Researcher: The target is bacterial shikimate kinase: MPPSSPGSDAAGLDAGGRHVVLVGLMGTGKTSVGRRVAQCLGRPFLDSDAQVEARTGRTVREIFESDGEAVFRELEARALADALGRSDLSVIAAAGGVVLDPANRERLRTSATAVWLRAEPSLLVTRIAVGDHRPLLDDDPRQMLARMHEHRGALYDEVAGGRVVDVGSSSIEEAVDAVLELVS

The starting design is a 72-residue minibinder: GLSDSQIFALFDWLESAEDTFEVKAADFLASGKSKEALYESNPEFRAIYDKFQRSLNDVDELYLEQLERASQ

Here is the predicted structure of the unmutated complex.
């Protein structure tokens, strides 16, 4: 196997000739860390979860009410596939739920180097943007995030192939450095 | 109450709304100005922020509607 070229800093680091994908629950900093990683690699930054409404012309509420969760998940999968199909290698922050679909997990394994940004649910509660009196978050969000972590953790681990960054114990700079190390 | 799948989907939608705002507002937020100052002085930021707040309200409204249906 030929070694990576360590001298490609001007074009950004060559993360193995593959897209870099950050996976994990909301609140782990995928967008913040991903944007910084992209800057360091000299790559575009993409958020695959963003713009479902822009791509469809429909609000997420309209999609859920008329077509259900399954159609929302199908649109998330299409956005991920489109991002991974780009010819310009990118850094992609993946929607937290994309790993629920086995086809998405296969796309990630074959088309990207994924890194799991992991944090304790108790920390995630403190990082989630919480407006005053937001009903969804008043119903024991720590327990719910713990259940999400339990349900999804093995799936994040599967796609990341052991590339894990614990973001609860590190600064954003340390998390960025750790991601860069794992993907180089 | 709602099933875990239903609640997880609402959390994923909340994530989508926040990520969309962060992506669209990135250059404004990099200025170092507060959101209040940006809102008062920048019509483009105002539009982005208002759409973000509407999305958050939509998540809340759908959650409450689903809870109401589940309690019947």
């Amino acid at each position: 196997m030929p070694p990576s070229s360590p001298g490609s800093d001007a074009a950004g680091l060559d993360a193995g000739g593959r897209h870099v994908v950050l996976v994990g629950l909301m609140g782990t900093g995928k967008t913040s860390v991903g944007r910084r990683v992209a800057q360091c690699l000299g790559r575009p930054f993409l958020d695959s979860d963003a713009q479902v409404e822009a791509r469809t012309g429909r609000t997420v509420r309209e999609i859920f009410e008329s077509d259900g969760e399954a159609v929302f998940r199908e649109l998330e999968a299409r956005a991920l596939a489109d991002a991974l199909g780009r010819s310009d290698l990118s850094v992609i922050a993946a929607a937290g739920g994309v790993v629920l679909d086995p086809a998405n997990r296969e796309r990630l394994r074959t088309s990207a180097t994924a890194v799991w940004l992991r944090a304790e649910p108790s920390l995630l509660v403190t990082r989630i943007a919480v407006g005053d009196h937001r009903p969804l978050l008043d119903d024991d969000p720590r327990q719910m995030l713990a259940r999400m972590h339990e349900h999804r953790g093995a799936l994040y681990d599967e796609v990341a192939g052991g590339r894990v960054v614990d973001v609860g114990s590190s600064s954003i700079e340390e998390a960025v450095d750790a991601v860069l190390e794992l993907v180089s | 109450g709602l099933s875990d799948s239903q609640i997880f989907a609402l959390f994923d939608w909340l994530e989508s709304a926040e990520d969309t705002f962060e992506v669209k507002a990135a250059d404004f937020l990099a200025s170092g100005k507060s959101k209040e100052a940006l809102y008062e002085s920048n019509p483009e930021f105002r539009a982005i922020y208002d759409k973000f707040q509407r999305s958050l309200n939509d998540v809340d409204e759908l959650y409450l509607e689903q809870l109401e249906r589940a309690s019947q």

How does it sit?

Modeller: All structures and binding effects here are computed, not measured. The binder's first helix lays Phe8 and Phe11 against the target's Met144 and Met148, while binder Asp12 pairs with target Arg73 and Arg152. Its third helix meets target Arg61, Phe64, Arg134 and Pro135. From here on, swapped residues are the binder's and their contact partners the target's.

Researcher: What about isoleucine 7 to valine with aspartate 60 to proline? Ile7 touches Met144; Asp60 touches Pro135 and forms a salt bridge with Arg134.

Modeller: The calculation disfavors this mutant. Val7 still reaches Met144, but Pro60 only grazes Leu136. The lost salt bridge is a plausible cost.

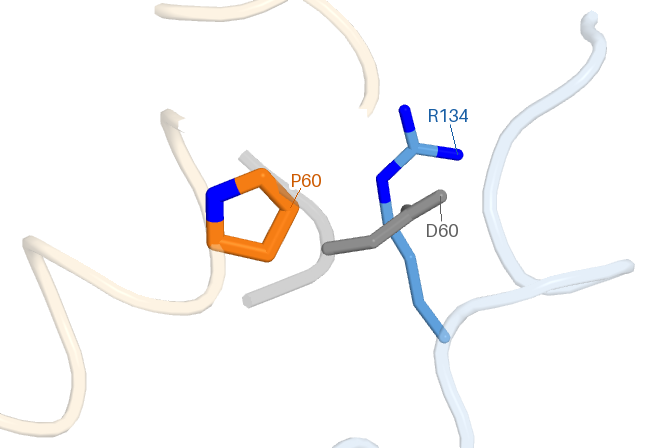
Aspartate 60 to proline near Arg134, with the old binder overlaid on the new pose, old side chain gray, new orange and target residues blue. Only one of the repeated predictions is pictured each time, with dashes for its possible hydrogen bonds; the text goes by what most predictions agree on, which may be fewer bonds.

Researcher: And serine 16 to leucine with alanine 26 to glutamine? Ser16 touches Asp49, and Ala26 brushes Arg35.

Modeller: This is favored and becomes the best design so far. Leu16 adds Val52, Val60 and Phe72, while Gln26 hydrogen-bonds to Arg35. Covering that nonpolar patch probably helps, though either swap could contribute.

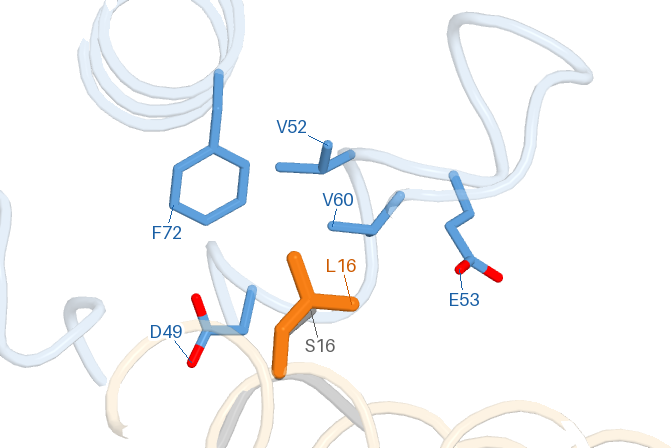
Serine 16 to leucine among Asp49, Val52, Val60 and Phe72.

Researcher: Aspartate 19 to serine, with glutamine 26 back to alanine? Asp19 lies against Asp47 and Asp49; Gln26 bonds to Arg35.

Modeller: The pair is predicted to be advantageous and is carried forward. Ser19 still touches Asp49, and the bond to Arg35 goes. Relieving repulsion between acids likely outweighs that loss.

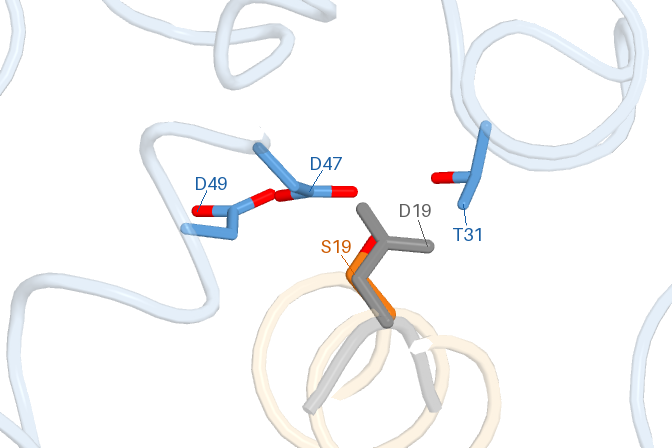
Aspartate 19 to serine beside Thr31, Asp47 and Asp49.

Researcher: What of alanine 9 to threonine and leucine 62 to phenylalanine? Ala9 touches Glu69, and Leu62 touches Phe64.

Modeller: The calculation favors the mutant, making it the best design so far. Thr9 contacts Phe64 and hydrogen-bonds to Glu69 and Arg73; Phe62 rests against Phe64. The gain could come from polar bonds, aromatic packing or both.

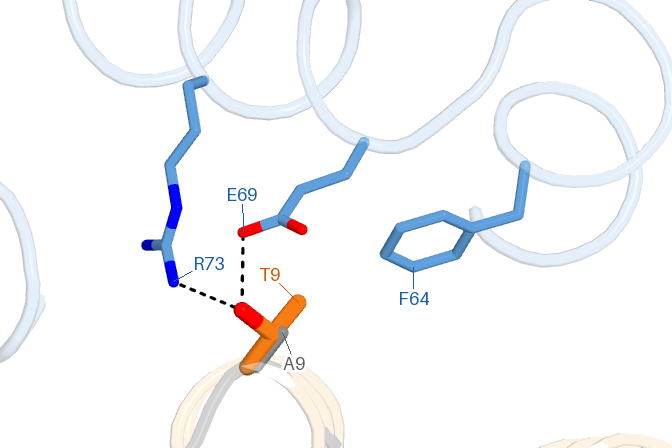
Alanine 9 to threonine beside Phe64, Glu69 and Arg73.

Researcher: Tryptophan 13 to methionine with leucine 16 to valine? Trp13 covers Val60, Arg61 and Phe64; Leu16 meets Asp49, Val52, Glu53, Val60 and Phe72.

Modeller: They are predicted to be tolerated, without gain, so neither is kept. Met13 loses Arg61 and Val16 loses Val52, but both still offer Val60 nonpolar surface, which may suffice.

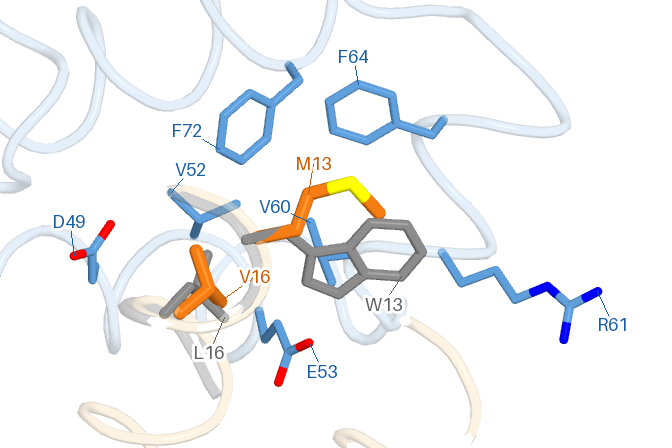
Leucine 16 to valine and tryptophan 13 to methionine around Val52, Val60 and Phe64.

Researcher: How about valine 23 to glutamine and leucine 56 to alanine? Val23 sits against Asp47 and Ala50, Leu56 against Arg134.

Modeller: That mutant is disfavored by the calculation. Both replacements hardly reach those partners, suggesting that packing at the edges matters.

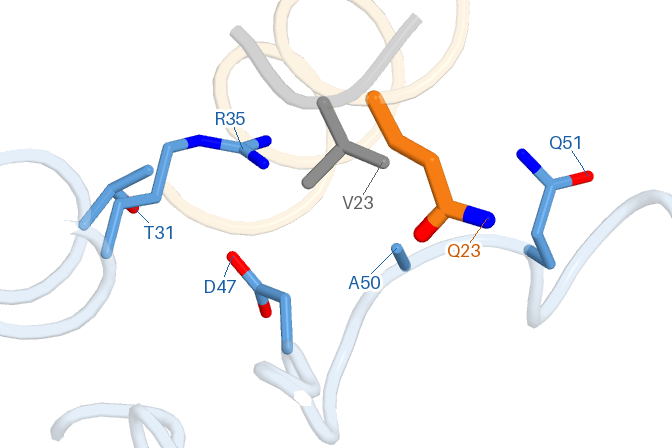
Valine 23 to glutamine near Asp47, Ala50 and Gln51.

Researcher: Aspartate 58 to proline with leucine 64 to lysine? Asp58 pairs with Arg61, and Leu64 touches Pro135.

Modeller: The predicted damage is large. Pro58 trades the salt bridge for a backbone hydrogen bond, and Lys64 stays against Pro135. Losing a charge pair and placing a charge beside a nonpolar ring may both cost.

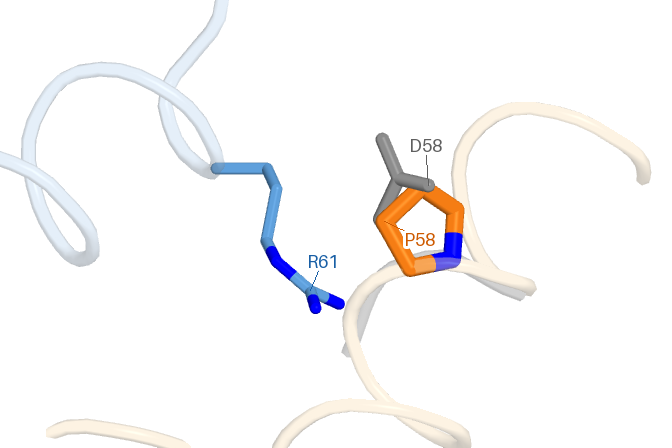
Aspartate 58 to proline beside Arg61.

Researcher: And isoleucine 7 to valine with aspartate 12 to glutamate? Ile7 now touches Leu136 and Met144; Asp12 bridges Arg73 and Arg152.

Modeller: The calculation strongly disfavors it. Val7 loses Leu136, while Glu12 keeps both bridges and bonds to Gly97's backbone. The contacts don't readily explain so large a drop; perhaps the longer acid displaces the helix.

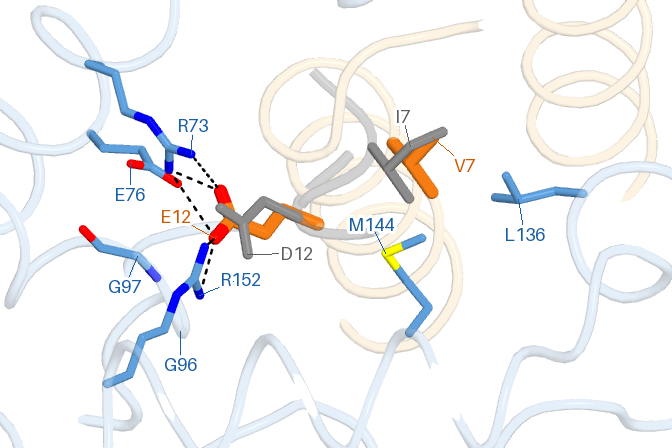
Aspartate 12 to glutamate and isoleucine 7 to valine, with Arg73, Leu136, Met144 and Arg152.

Researcher: Threonine 9 to glycine with phenylalanine 11 to tyrosine? Thr9 bonds to Glu69 and Arg73; Phe11 nestles among Met26, Leu136, Leu137, Met144, Leu145 and Met148.

Modeller: The prediction is essentially unchanged, and the best design so far stands. Tyr11 keeps the same partners. Gly9 gives up the hydrogen bonds, so they appear dispensable.

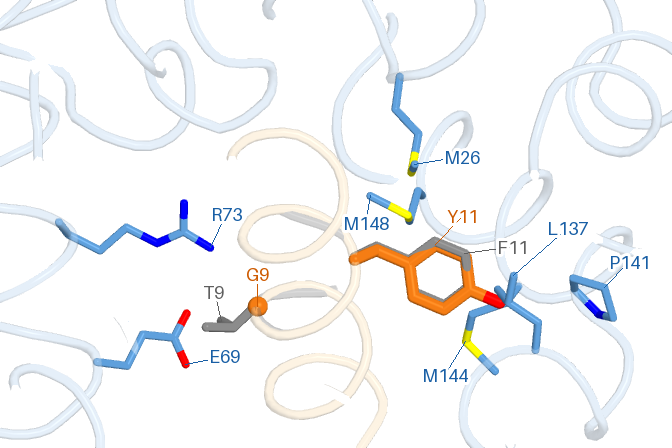
Phenylalanine 11 to tyrosine and threonine 9 to glycine, with Met26, Glu69, Arg73 and Met148.

Researcher: What if threonine 9 to glycine accompanies leucine 16 to valine? Thr9 has those same bonds, and Leu16 covers the patch around Val60.

Modeller: This is predicted to be tolerated, though it is no better and isn't kept. Gly9 makes little contact, and Val16 loses Val52 and Glu53. Retaining Val60 and Phe72 seems enough.

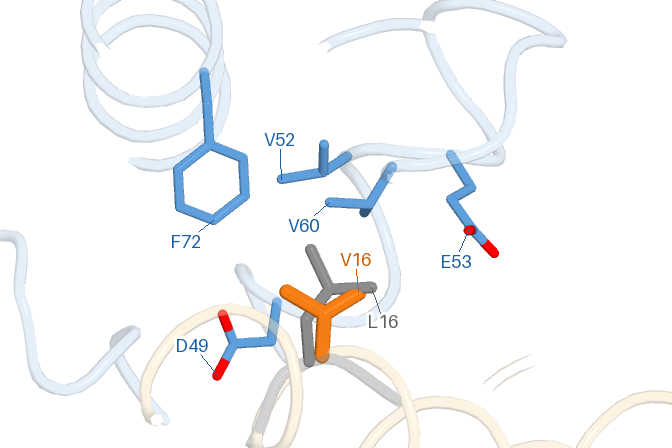
Leucine 16 to valine among Val52, Glu53, Val60 and Phe72.

Researcher: Leucine 16 to serine with tyrosine 63 to phenylalanine? Leu16 occupies that patch; Tyr63 lies on Pro135 and Leu136.

Modeller: Together they are predicted to be severely damaging. Phe63 keeps both partners, whereas Ser16 only hydrogen-bonds to Asp49. Uncovering the nonpolar patch is the likelier cause.

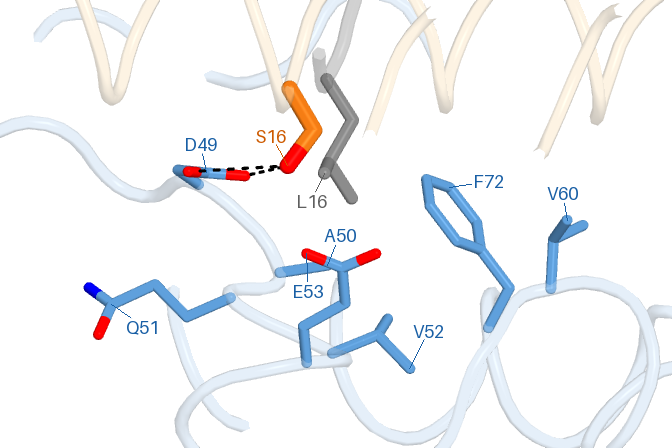
Leucine 16 to serine near Asp49, Val52, Val60 and Phe72.

Researcher: What about serine 5 to proline and aspartate 12 to leucine? Ser5 skims Glu69, while Asp12 pairs with Arg73 and Arg152.

Modeller: The calculation heavily disfavors this mutant. It cannot be placed reliably, so its contacts are unknown. Leucine cannot form salt bridges, and proline might disturb the helix.

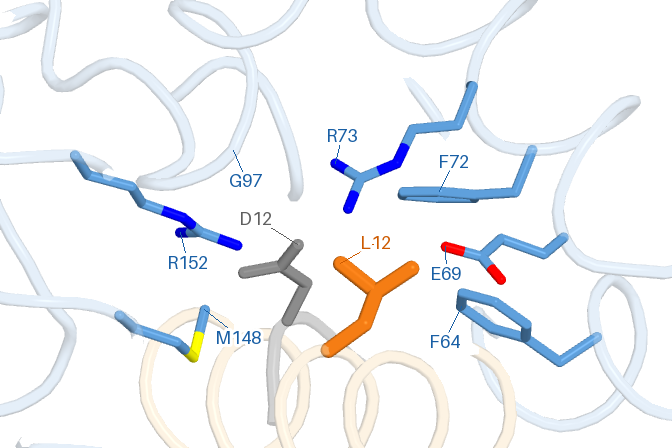
Aspartate 12 to leucine, with Arg73 and Arg152.

Researcher: Phenylalanine 8 to serine with phenylalanine 11 to leucine? Phe8 contacts Met144, Arg147, Met148 and His151; Phe11 sits in its methionine and leucine pocket.

Modeller: They are predicted to be damaging. Ser8 retains Met148 and bonds to Arg152; Leu11 loses Leu137, Met144 and Leu145. Smaller side chains probably leave this region underfilled.

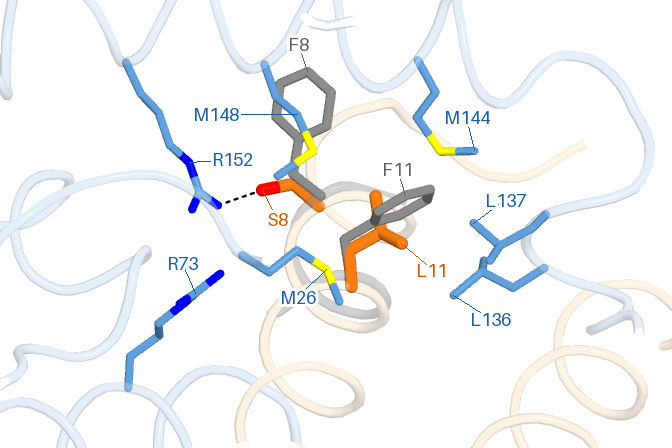
Phenylalanine 11 to leucine and phenylalanine 8 to serine near Leu137, Met144, Met148 and Arg152.

Researcher: And phenylalanine 8 to glutamine with glutamate 22 to isoleucine? Phe8 lies along the Met148 helix, and Glu22 hydrogen-bonds to Thr31.

Modeller: This is strongly disfavored by the calculation. Gln8 exchanges the ring's packing for a bond to Arg152, and Ile22 touches Thr31 without bonding. A polar bond seems a poor substitute for the ring, although neither swap is isolated.

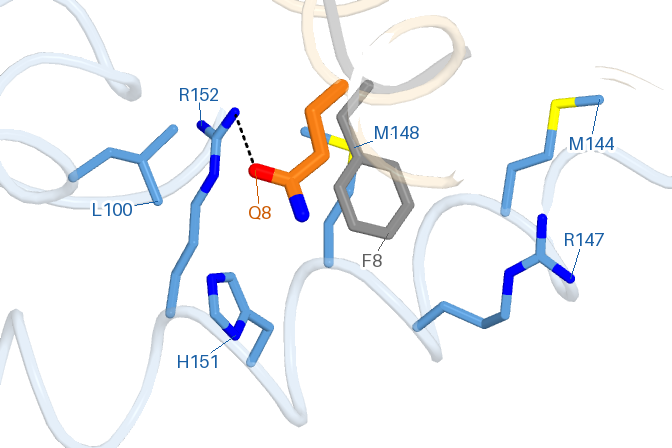
Phenylalanine 8 to glutamine beside Met144, Met148, His151 and Arg152.

Researcher: Tryptophan 13 to glutamine with alanine 26 to glycine? Trp13 spans Val60, Arg61 and Phe64; Ala26 just reaches Arg35.

Modeller: Severe damage is predicted. Gln13 keeps Val60 and Phe64, as methionine does, so its polarity may be the trouble. Gly26 still grazes Arg35 but could loosen the helix.

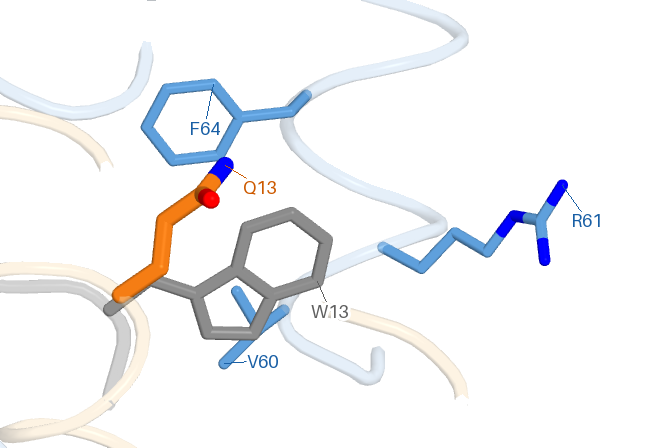
Tryptophan 13 to glutamine against Val60, Arg61 and Phe64.

Researcher: How about leucine 10 to valine and aspartate 58 to glycine? Leu10 touches Leu136, and Asp58 pairs with Arg61.

Modeller: The calculation disfavors the pair. Val10 keeps Leu136, but Gly58 loses the salt bridge. As with proline there, the missing charge is a likely contributor.

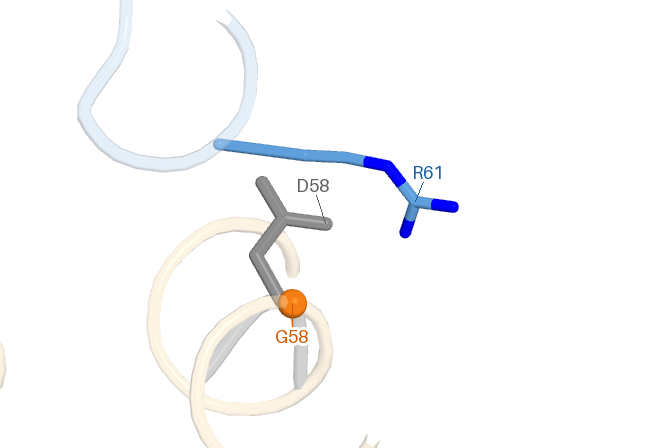
Aspartate 58 to glycine beside Arg61.

Researcher: Leucine 16 to histidine with aspartate 60 to tryptophan? Leu16 covers Val52, Val60 and Phe72; Asp60 meets Arg134 and Pro135.

Modeller: This mutant is predicted to be highly damaging. His16 bonds to Asp49's backbone but loses Val52 and Phe72, while Trp60 leaves its partners for Val130. Lost packing and the lost salt bridge may both matter.

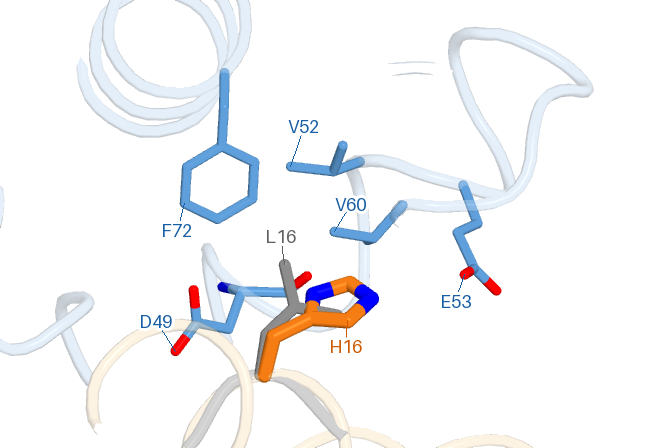
Leucine 16 to histidine among Asp49, Val52, Val60 and Phe72.

Researcher: Which design ranks best overall?

Modeller: The one carrying Thr9, Leu16, Ser19 and Phe62. The calculation greatly favors it over the start, and its interface is confidently predicted: GLSDSQIFTLFDWLELAESTFEVKAADFLASGKSKEALYESNPEFRAIYDKFQRSLNDVDEFYLEQLERASQ

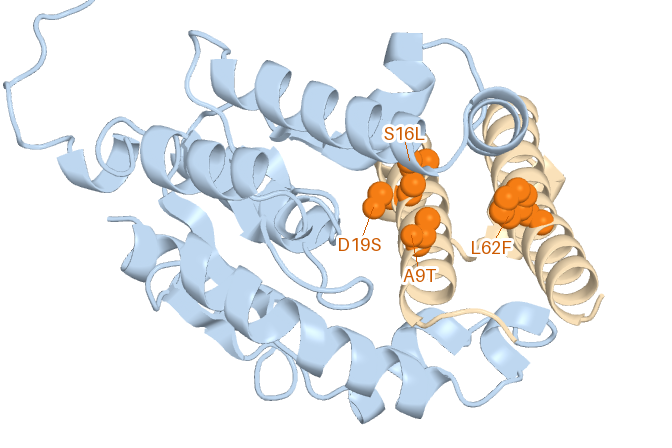
The final complex, target pale blue and binder pale orange, with side chains that differ from the start as orange spheres.

Researcher: What does this target want from a binder?

Modeller: The swaps come in pairs, so individual roles are inferred. On the binder's first helix, the predictions favor aromatic rings at 8 and 11 against the target's methionine-rich surface, tryptophan or methionine at 13, and leucine or valine at 16 over Val60 and Phe72. They favor aspartates at 12, 58 and 60 facing target arginines, a small neutral residue at 19 beside the target's acids, and nonpolar packing at 23, 56, 62 and 64. Position 9 looks permissive. They argue against polar residues at 8, 13 and 16, lengthening the acid at 12, and removing those aspartates' salt bridges.